Student: What surface does this antibody Fv cover on its target, adenylate kinase from Burkholderiales?

Target: MTLFVSGVHAVGKTFVLGPVCKALRVRHATASQLIKEQRNLANWTVSRQVDDIEENQQALIAAVSRLADAEIPVVLDGHFVLRRGAGVHERIGVDTYVQLKIEGVLLLEAPTATVEERLRQRGDTTWTSSEIEAFSKMEREQAEHVCRQLNLPLVRLCTPTEFEVRDALTKLLRM

Starting binder: VH: QVQLVQSGAEVKKPGASVKVSCKAFGYNFTEGALHWVRQAPGQGLEWVGWIRPIDGKTNYAQKFQGRVTMTRDTSISTAYMELSRLRSDDTAVYYCARLANVNQEEAIWGQGTMVTVSS VL: DIQMTQSPSSVSASVGDRVTIACRASESIYDWLNWYQQRPGKAPQLLIYAASNLASGVPSRFSGSGSGTDFTLTINSLQPEDFATYYCQQHFSRPYTFGGGTKLEIK

The two are predicted to dock like this:
């Protein structure tokens, strides 16, 4: 069972998921960490003609497949939209989520001002308010598109408490 | 125009099998899932299961597990539901449908297929 | 399984009346609730999706409200074509169960 949790950068996703996943006794994994670990394995190779985005997606699929083979329930923390640079956004195709074998989606959202403040606290000044709004909209749209295409449950929560996140994940895990 | 067109009515004896087809028109057949829902005469709606045409994944209601098989042929945009070991209480109209979900404004139902199981 | 309890099972009303139909889930389904209208001898048709959104082409006299476990379909100023059976359905967790239906009859 793999559940996917998404949301715009600095929405608080990882901060909330750590404690909740411990309480539920499920594996919390971030897409970026799994990609990094997979690409550092001694036996990892790809064609020289595969671009960096495609290699990352292949690495993520391989890492998640290893966890699935071990029958470990996974809450995968990631995105539906890539930020390739300021104002440069790319939607991740549905086929990636088919191969990840995700069975449910939790989308975490927050008001633009909240996201902006959290990015500023991290020292990230590369986001404008209008870009945060655009990215958040695109993230939601792509989450809805993927869930529609794959007939997946989608729960959307705005600035949720840990209890609300735990409740949503508990229900999604029973599916 | 978007529509689902089902195969015609069937009369079967107990113990037989029935296979109902559902052909999709006017939308991307691989998008979402195709659901099967039945309605016994004078009764409410009962969910049977779904098939996801993009990869053929299925989910069946527990009461039909082991008796129902859902398949599809994407080359002709057609889904199938086969129900085996029929009994009289399987007499119903069987619908295929695209059901609405979050941000899906439309649901599309086939016209229904009457399956009568009698000796 | 998530049980959907629909009430009333039937209601008699006159053209122009306001009718309210309730649907209760045995556990939270968030806003993953649909409402359908079924006329005799016809397939069901979508009225409301995601608890409160009107489906395309549905008259504004229909409205849905609620989240979590308690949901309501309201029909303002009934018309002759509104006499039908109404079903709620949760689409959050399999099996995707329906309510038992509410038959709306002319008084």
């Amino acid at each position: 069972m793999t559940l996917f949790v998404s949301g715009v950068h600095a929405v608080g996703k990882t901060f909330v998921l750590g404690p909740v996943c411990k309480a539920l006794r499920v594996r919390h994994a971030t897409a970026s960490q799994l990609i990094k670990e997979q690409r550092n394995l001694a036996n990892w190779t790809v064609s020289r003609q595969v671009d960096d985005i495609e290699e990352n997606q292949q690495a993520l699929i391989a890492a998640v497949s290893r966890l699935a083979d071990a029958e470990i329930p996974v809450v995968l923390d990631g995105h539906f939209v890539l930020r390739r640079g300021a104002g440069v956004h790319e939607r991740i195709g549905v086929d990636t989520y088919v191969q990840l074998k995700i069975e449910g989606v939790l989308l975490l959202e927050a008001p633009t001002a909240t996201v902006e403040e959290r990015l500023r606290q991290r020292g990230d000044t590369t986001w404008t308010s209008s870009e945060i709004e655009a990215f958040s909209k695109m993230e939601r749209e792509q989450a809805e598109h993927v869930c529609r295409q794959l007939n997946l449950p989608l729960v959307r929560l705005c600035t949720p408490t840990e209890f609300e996140v735990r409740d949503a994940l508990t229900k999604l895990l029973r599916m | 125009q978007v529509q689902l067109v089902q195969s015609g009515a069937e009369v079967k004896k107990p113990g037989a099998s029935v296979k109902v087809s559902c052909k999709a028109f006017g939308y991307n057949f691989t998008e979402g899932a195709l659901h099967w829902v039945r309605q016994a005469p004078g009764q409410g709606l009962e969910w049977v299961g779904w098939i996801r045409p993009i990869d053929g994944k299925t989910n069946y209601a527990q009461k039909f597990q082991g008796r129902v098989t859902m398949t599809r042929d994407t080359s002709i945009s057609t889904a199938y539901m086969e129900l085996s070991r029929l009994r009289s209480d399987d007499t119903a109209v069987y619908y295929c449908a695209r059901l609405a979900n979050v941000n899906q404004e439309e649901a599309i139902w086939g016209q229904g297929t009457m399956v009568t199981v009698s000796s | 399984d998530i049980q959907m309890t629909q009430s009333p099972s039937s209601v008699s009303a006159s053209v122009g009346d306001r009718v309210t139909i309730a649907c209760r889930a045995s556990e939270s389904i968030y806003d993953w609730l649909n409402w359908y209208q079924q006329r005799p001898g016809k397939a069901p048709q979508l009225l409301i999706y995601a608890a409160s959104n009107l489906a395309s082409g549905v008259p504004s006299r229909f409205s849905g409200s609620g989240s979590g476990t308690d949901f309501t379909l309201t029909i303002n100023s009934l018309q002759p074509e509104d006499f039908a059976t109404y079903y709620c359905q949760q689409h959050f967790s399999r099996p995707y169960t329906f309510g038992g239906g509410t038959k709306l009859e002319i008084k």

Tutor: A patch of helices, a short strand and adjoining loops, mostly toward the C-terminus. The structures, and every verdict on binding, are computed rather than measured. H: and L: mark the binder's heavy and light chains, each numbered sequentially; unprefixed residues are the target's.

Student: Weaker or stronger: the binder with L:Y30F + L:W32L?

Tutor: Much stronger, by prediction, so this becomes the working design. The starting binder has no reliable placement, whereas now L:F30 rests against V155, A168 and K171, and L:L32 against P153. Smaller, wholly nonpolar side chains may fit this largely hydrophobic patch better, though neither mutation is isolated.

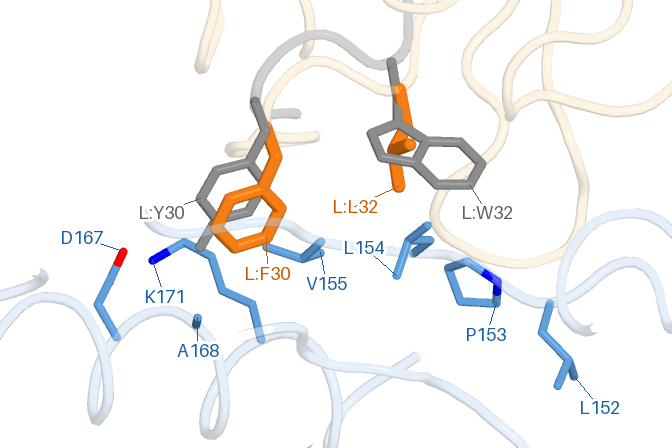
L:Y30F + L:W32L near P153, V155, A168 and K171, with old side chains gray, new ones orange and target residues blue. Here and below, any dashes link polar atoms that lie close in one sampled model; the text follows the consensus of the predictions, so the two can differ.

Student: What consequence does H:D55F + L:F92Q have for binding?

Tutor: Predicted binding becomes much weaker. H:D55 lies against V98 and L:F92 against K171, L172 and M175, but the mutant cannot be placed reliably. Polar glutamine may suit that greasy surface poorly.

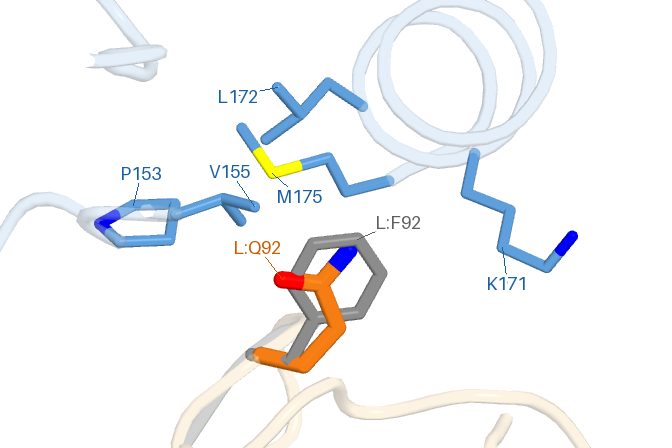
L:F92Q overlaid on the earlier pose, near K171, L172 and M175.

Student: How does H:D55I + H:V102H affect affinity?

Tutor: Computed affinity falls sharply, leaving no dependable pose. H:V102 normally nestles among E144, C147, R148 and L154, where a histidine ring may fit badly. Altering the V98 contact could also matter.

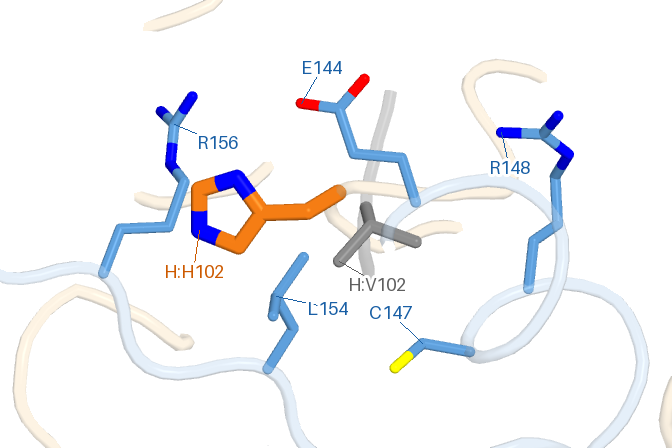
H:V102H overlaid on the earlier pose, near E144, C147, R148 and L154.

Student: Say we introduce H:E31R + H:G32S + L:F92Y. Gain, loss, or no real change?

Tutor: A large predicted loss, with uncertain placement. Beforehand, H:E31 touches Q149 and the H:G32 backbone hydrogen-bonds to it. The mutations may disturb that loop, or tyrosine's hydroxyl may be unwelcome beside L172 and M175.

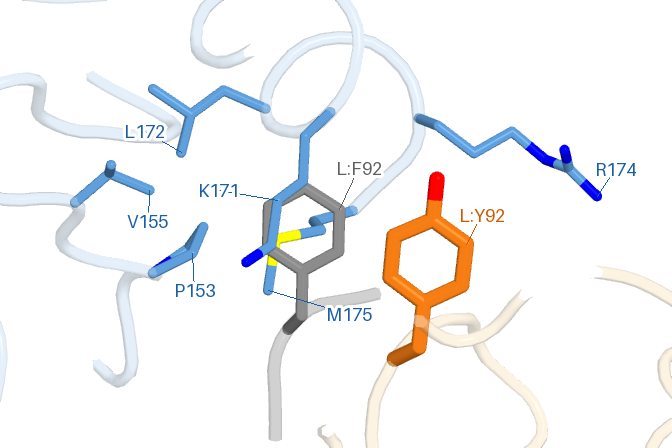
L:F92Y near K171, L172 and M175.

Student: Weaker or stronger with H:L34I + H:Q104E + L:R94N?

Tutor: Stronger in the model, and all three carry forward. H:Q104 only grazes R148, whereas negatively charged H:E104 forms a salt bridge with it, a plausible source of the gain. The other two positions make no consistent contact. Elsewhere, H:W50 gains packing against N151 and H:N103 against E144, while H:G32 loses its backbone-to-backbone bond with Q149.

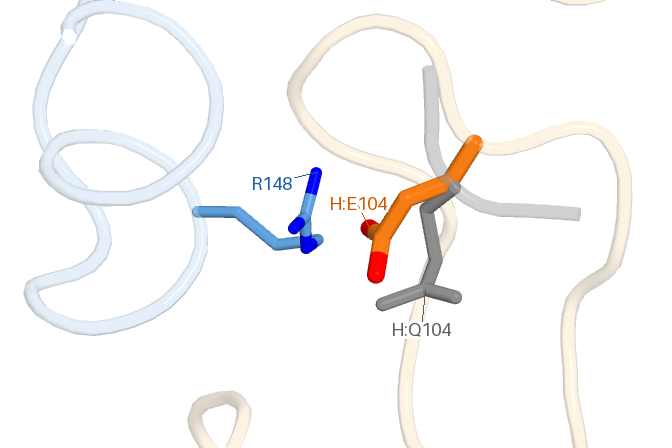
H:Q104E beside R148.

Student: What does H:E31R + H:N101S + L:F30N do to binding?

Tutor: Modelled binding weakens greatly, and the pose becomes unclear. H:N101 hydrogen-bonds to N151 and the backbone of C147, and serine may be too short to reach both. L:F30N removes the ring covering V155, A168 and K171, while H:E31 has only a glancing Q149 contact to lose.

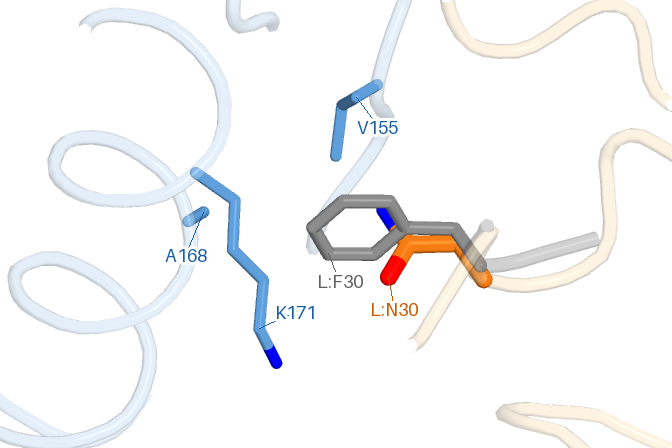
L:F30N overlaid on the earlier pose, near V155, A168 and K171.

Student: Evaluate the effect of H:D55Y + H:N101D on affinity.

Tutor: Predicted affinity drops steeply, with no trustworthy placement. Aspartate keeps asparagine's shape but cannot donate a side-chain hydrogen bond, which C147 or N151 may require. Tyrosine also adds bulk where H:D55 now just brushes V98.

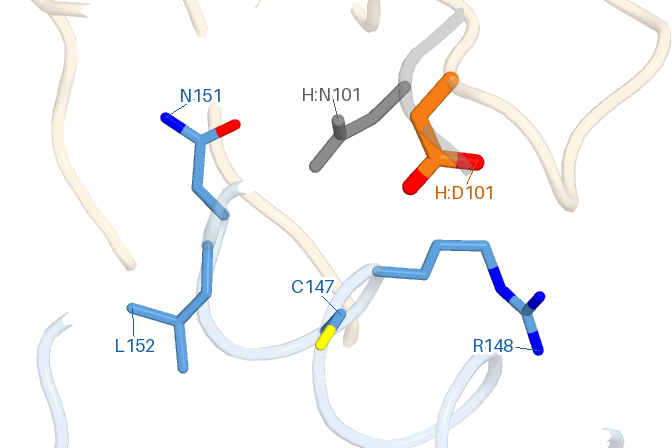
H:N101D overlaid on the earlier pose, near C147 and N151.

Student: Suppose we make H:E104D + L:F92A. Gain, loss, or neither?

Tutor: A large computed loss, without a settled pose. The shorter aspartate may struggle to bridge to R148, and alanine removes the ring lying across V155, K171, L172 and M175.

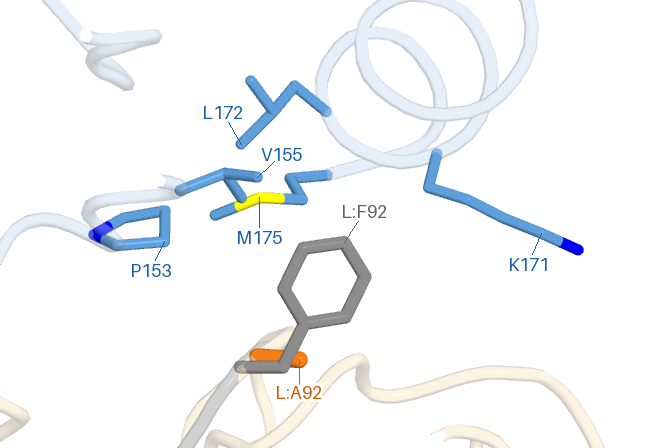
L:F92A near V155, K171, L172 and M175.

Student: Is binding weaker or stronger with H:D55S + H:N101L + H:V102I?

Tutor: Predicted to be far weaker, with placement in doubt. Leucine cannot reproduce the H:N101 hydrogen bonds, and isoleucine might crowd E144, C147 and L154. Any effect of serine near V98 is inseparable from these.

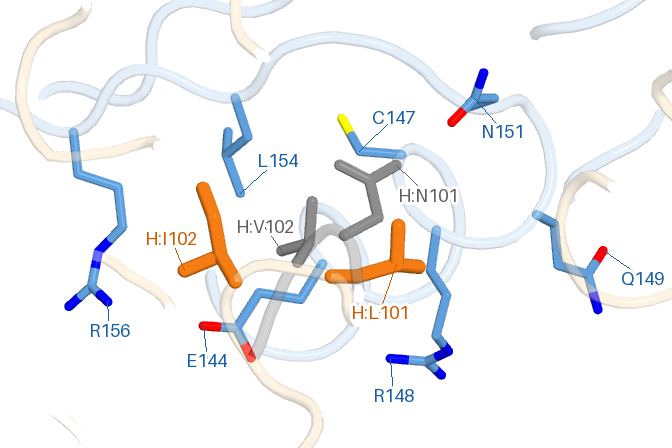
H:N101L + H:V102I overlaid on the earlier pose, near E144, C147, N151 and L154.

Student: What consequence does H:V102R + L:S28W have?

Tutor: Essentially none for predicted binding, so the working design stays. H:R102 keeps the L154 contact but trades E144 and C147 for R156, a nearby like charge. L:W28 touches K171 as serine does, while L:F92 loses that contact. These contacts don't explain why the change is tolerated.

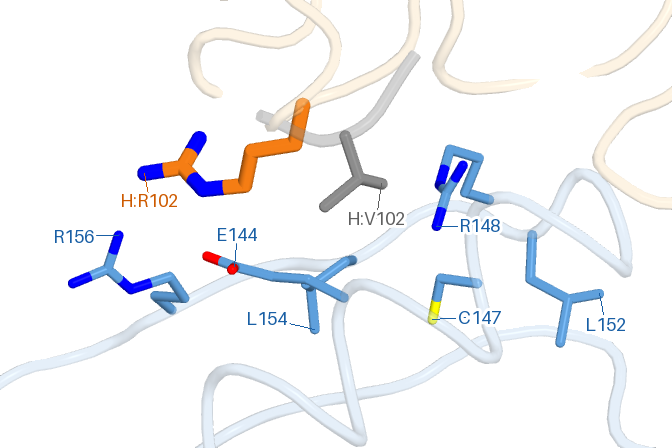
H:V102R near E144, C147, L154 and R156.

Student: How does affinity respond to H:N103R + L:S28W?

Tutor: No discernible effect is predicted, and neither is kept. Arginine replaces a hydrogen bond to E144 with a salt bridge, perhaps an even trade once the cost of shedding water is paid. Tryptophan again just preserves the K171 contact.

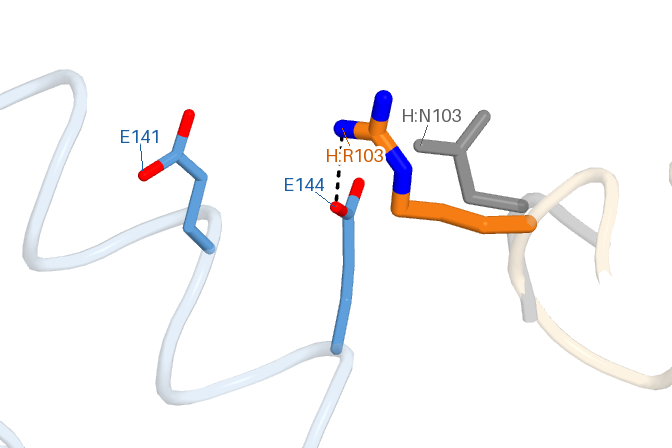
H:N103R near E141 and E144.

Student: Say we engineer in H:D55M + H:N103H. Gain, loss, or no real change?

Tutor: A large modelled loss, and no reliable pose. Histidine's rigid ring may miss E144, which both asparagine and arginine reach, or methionine may be unsuitable near V98.

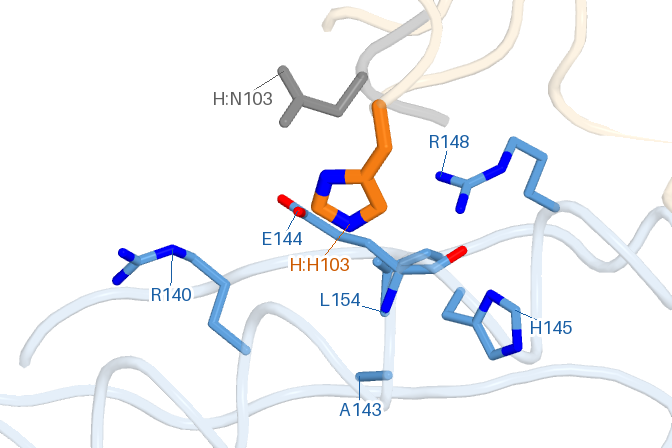
H:N103H overlaid on the earlier pose, near E144 and R148.

Student: Weaker or stronger: H:R52W + L:F92G?

Tutor: Far weaker by prediction, with the pose unresolved. H:R52 hydrogen-bonds to the L150 backbone and lies against L150 and N151, an arrangement tryptophan probably cannot copy. Glycine leaves no side chain to cover L172 and M175.

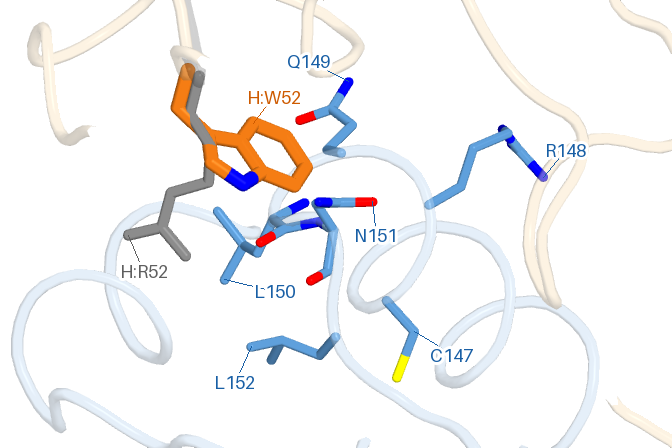
H:R52W overlaid on the earlier pose, near L150 and N151.

Student: What happens to binding with H:T30Q + H:R52E?

Tutor: It is expected to weaken greatly, and placement is uncertain. Glutamate cannot donate arginine's hydrogen bond to the L150 backbone. That seems the likelier cause, since H:T30 merely skims Q149.

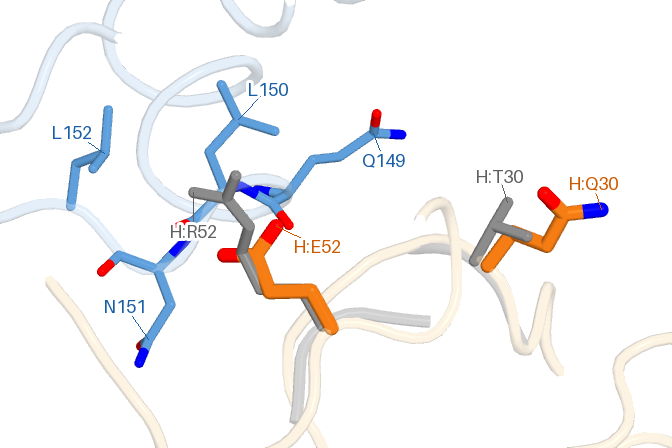
H:T30Q + H:R52E overlaid on the earlier pose, near Q149, L150 and N151.

Student: Evaluate the effect of H:E105A + L:S52T on affinity.

Tutor: Computed affinity increases, and both join the working design. Neither position consistently touches the target before or after, so the contacts offer no explanation. An indirect effect on loop shape or charge is possible.

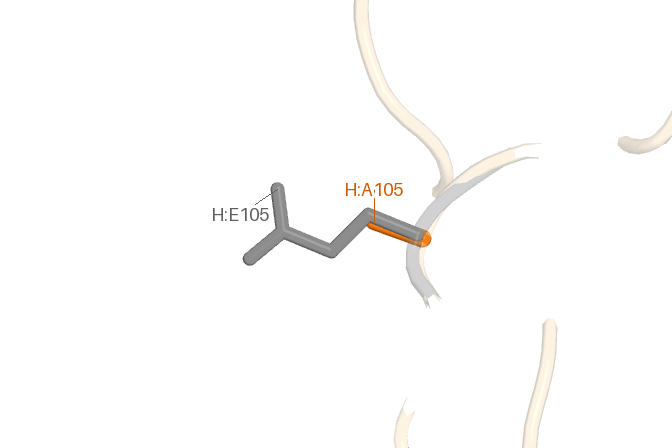
H:E105A, with no target residue close enough to draw.

Student: Suppose we add H:E31K + H:R52W + H:N101S. Gain, loss, or neither?

Tutor: A large predicted loss, with no convincing pose. Replacing the side chains that hydrogen-bond to L150, C147 and N151 probably costs most, though the charge reversal beside R148 and Q149 may contribute.

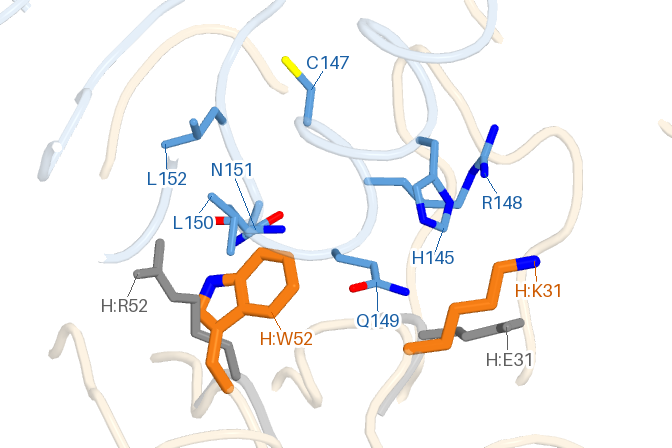
H:E31K + H:R52W overlaid on the earlier pose, near R148, Q149 and L150.

Student: Weaker or stronger with L:S28G + L:F30W + L:Y96N?

Tutor: Weaker in the model. L:W30 retains the contacts with V155, A168 and K171, but L:G28 loosens against K171 and L:N96 against N151. H:W50 also loses its N151 packing. Thinner coverage there may outweigh the Q149 contacts regained by H:E31 and H:G32.

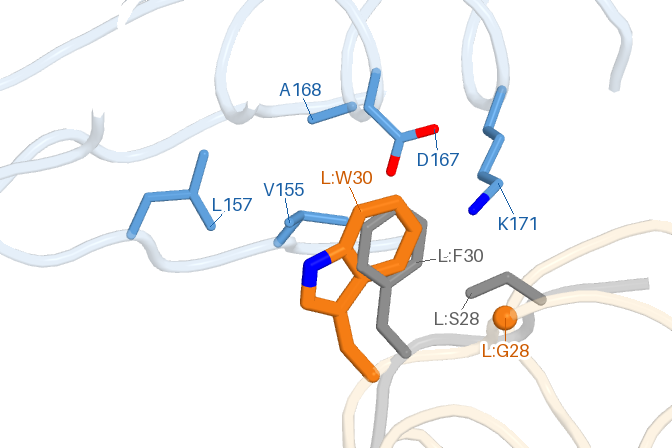
L:S28G + L:F30W near V155, A168 and K171.

Student: Which design is best overall?

Tutor: The one carrying H:L34I + H:Q104E + H:E105A + L:Y30F + L:W32L + L:S52T + L:R94N. It is predicted to bind far better than the start, with a confidently modelled interface.

Final binder: VH: QVQLVQSGAEVKKPGASVKVSCKAFGYNFTEGAIHWVRQAPGQGLEWVGWIRPIDGKTNYAQKFQGRVTMTRDTSISTAYMELSRLRSDDTAVYYCARLANVNEAEAIWGQGTMVTVSS VL: DIQMTQSPSSVSASVGDRVTIACRASESIFDLLNWYQQRPGKAPQLLIYAATNLASGVPSRFSGSGSGTDFTLTINSLQPEDFATYYCQQHFSNPYTFGGGTKLEIK

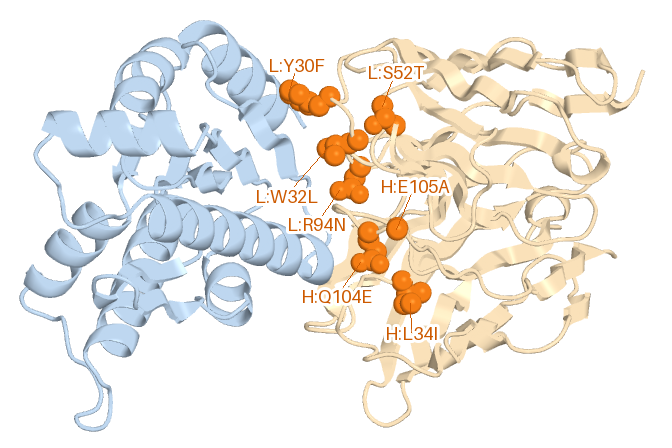
The final complex, with the target pale blue, the binder pale orange and side chains that differ from the start as orange spheres.

Student: What does this target want from a binder?

Tutor: The predictions favor nonpolar light-chain packing: L:F30 on V155, A168 and K171, L:L32 on P153, and L:F92 across P153, K171, L172 and M175. From the heavy chain they favor hydrogen bonds, with H:R52 reaching the L150 backbone, H:N101 reaching C147 and N151, and H:N103 reaching E144, plus an acidic H:E104 opposite R148. Aromatic H:W50 and L:Y96 flank N151, H:V102 sits against E144, C147 and L154, and H:I54 and H:D55 cover V94 and V98.

Arginine appears tolerated in place of H:V102 or H:N103, while designs with histidine there fare badly. The predictions disfavor replacing L:F92, H:R52, H:N101 or H:D55, or making H:E31 positive. Those mutations always come with others, so each warning is an inference from a recurring pattern.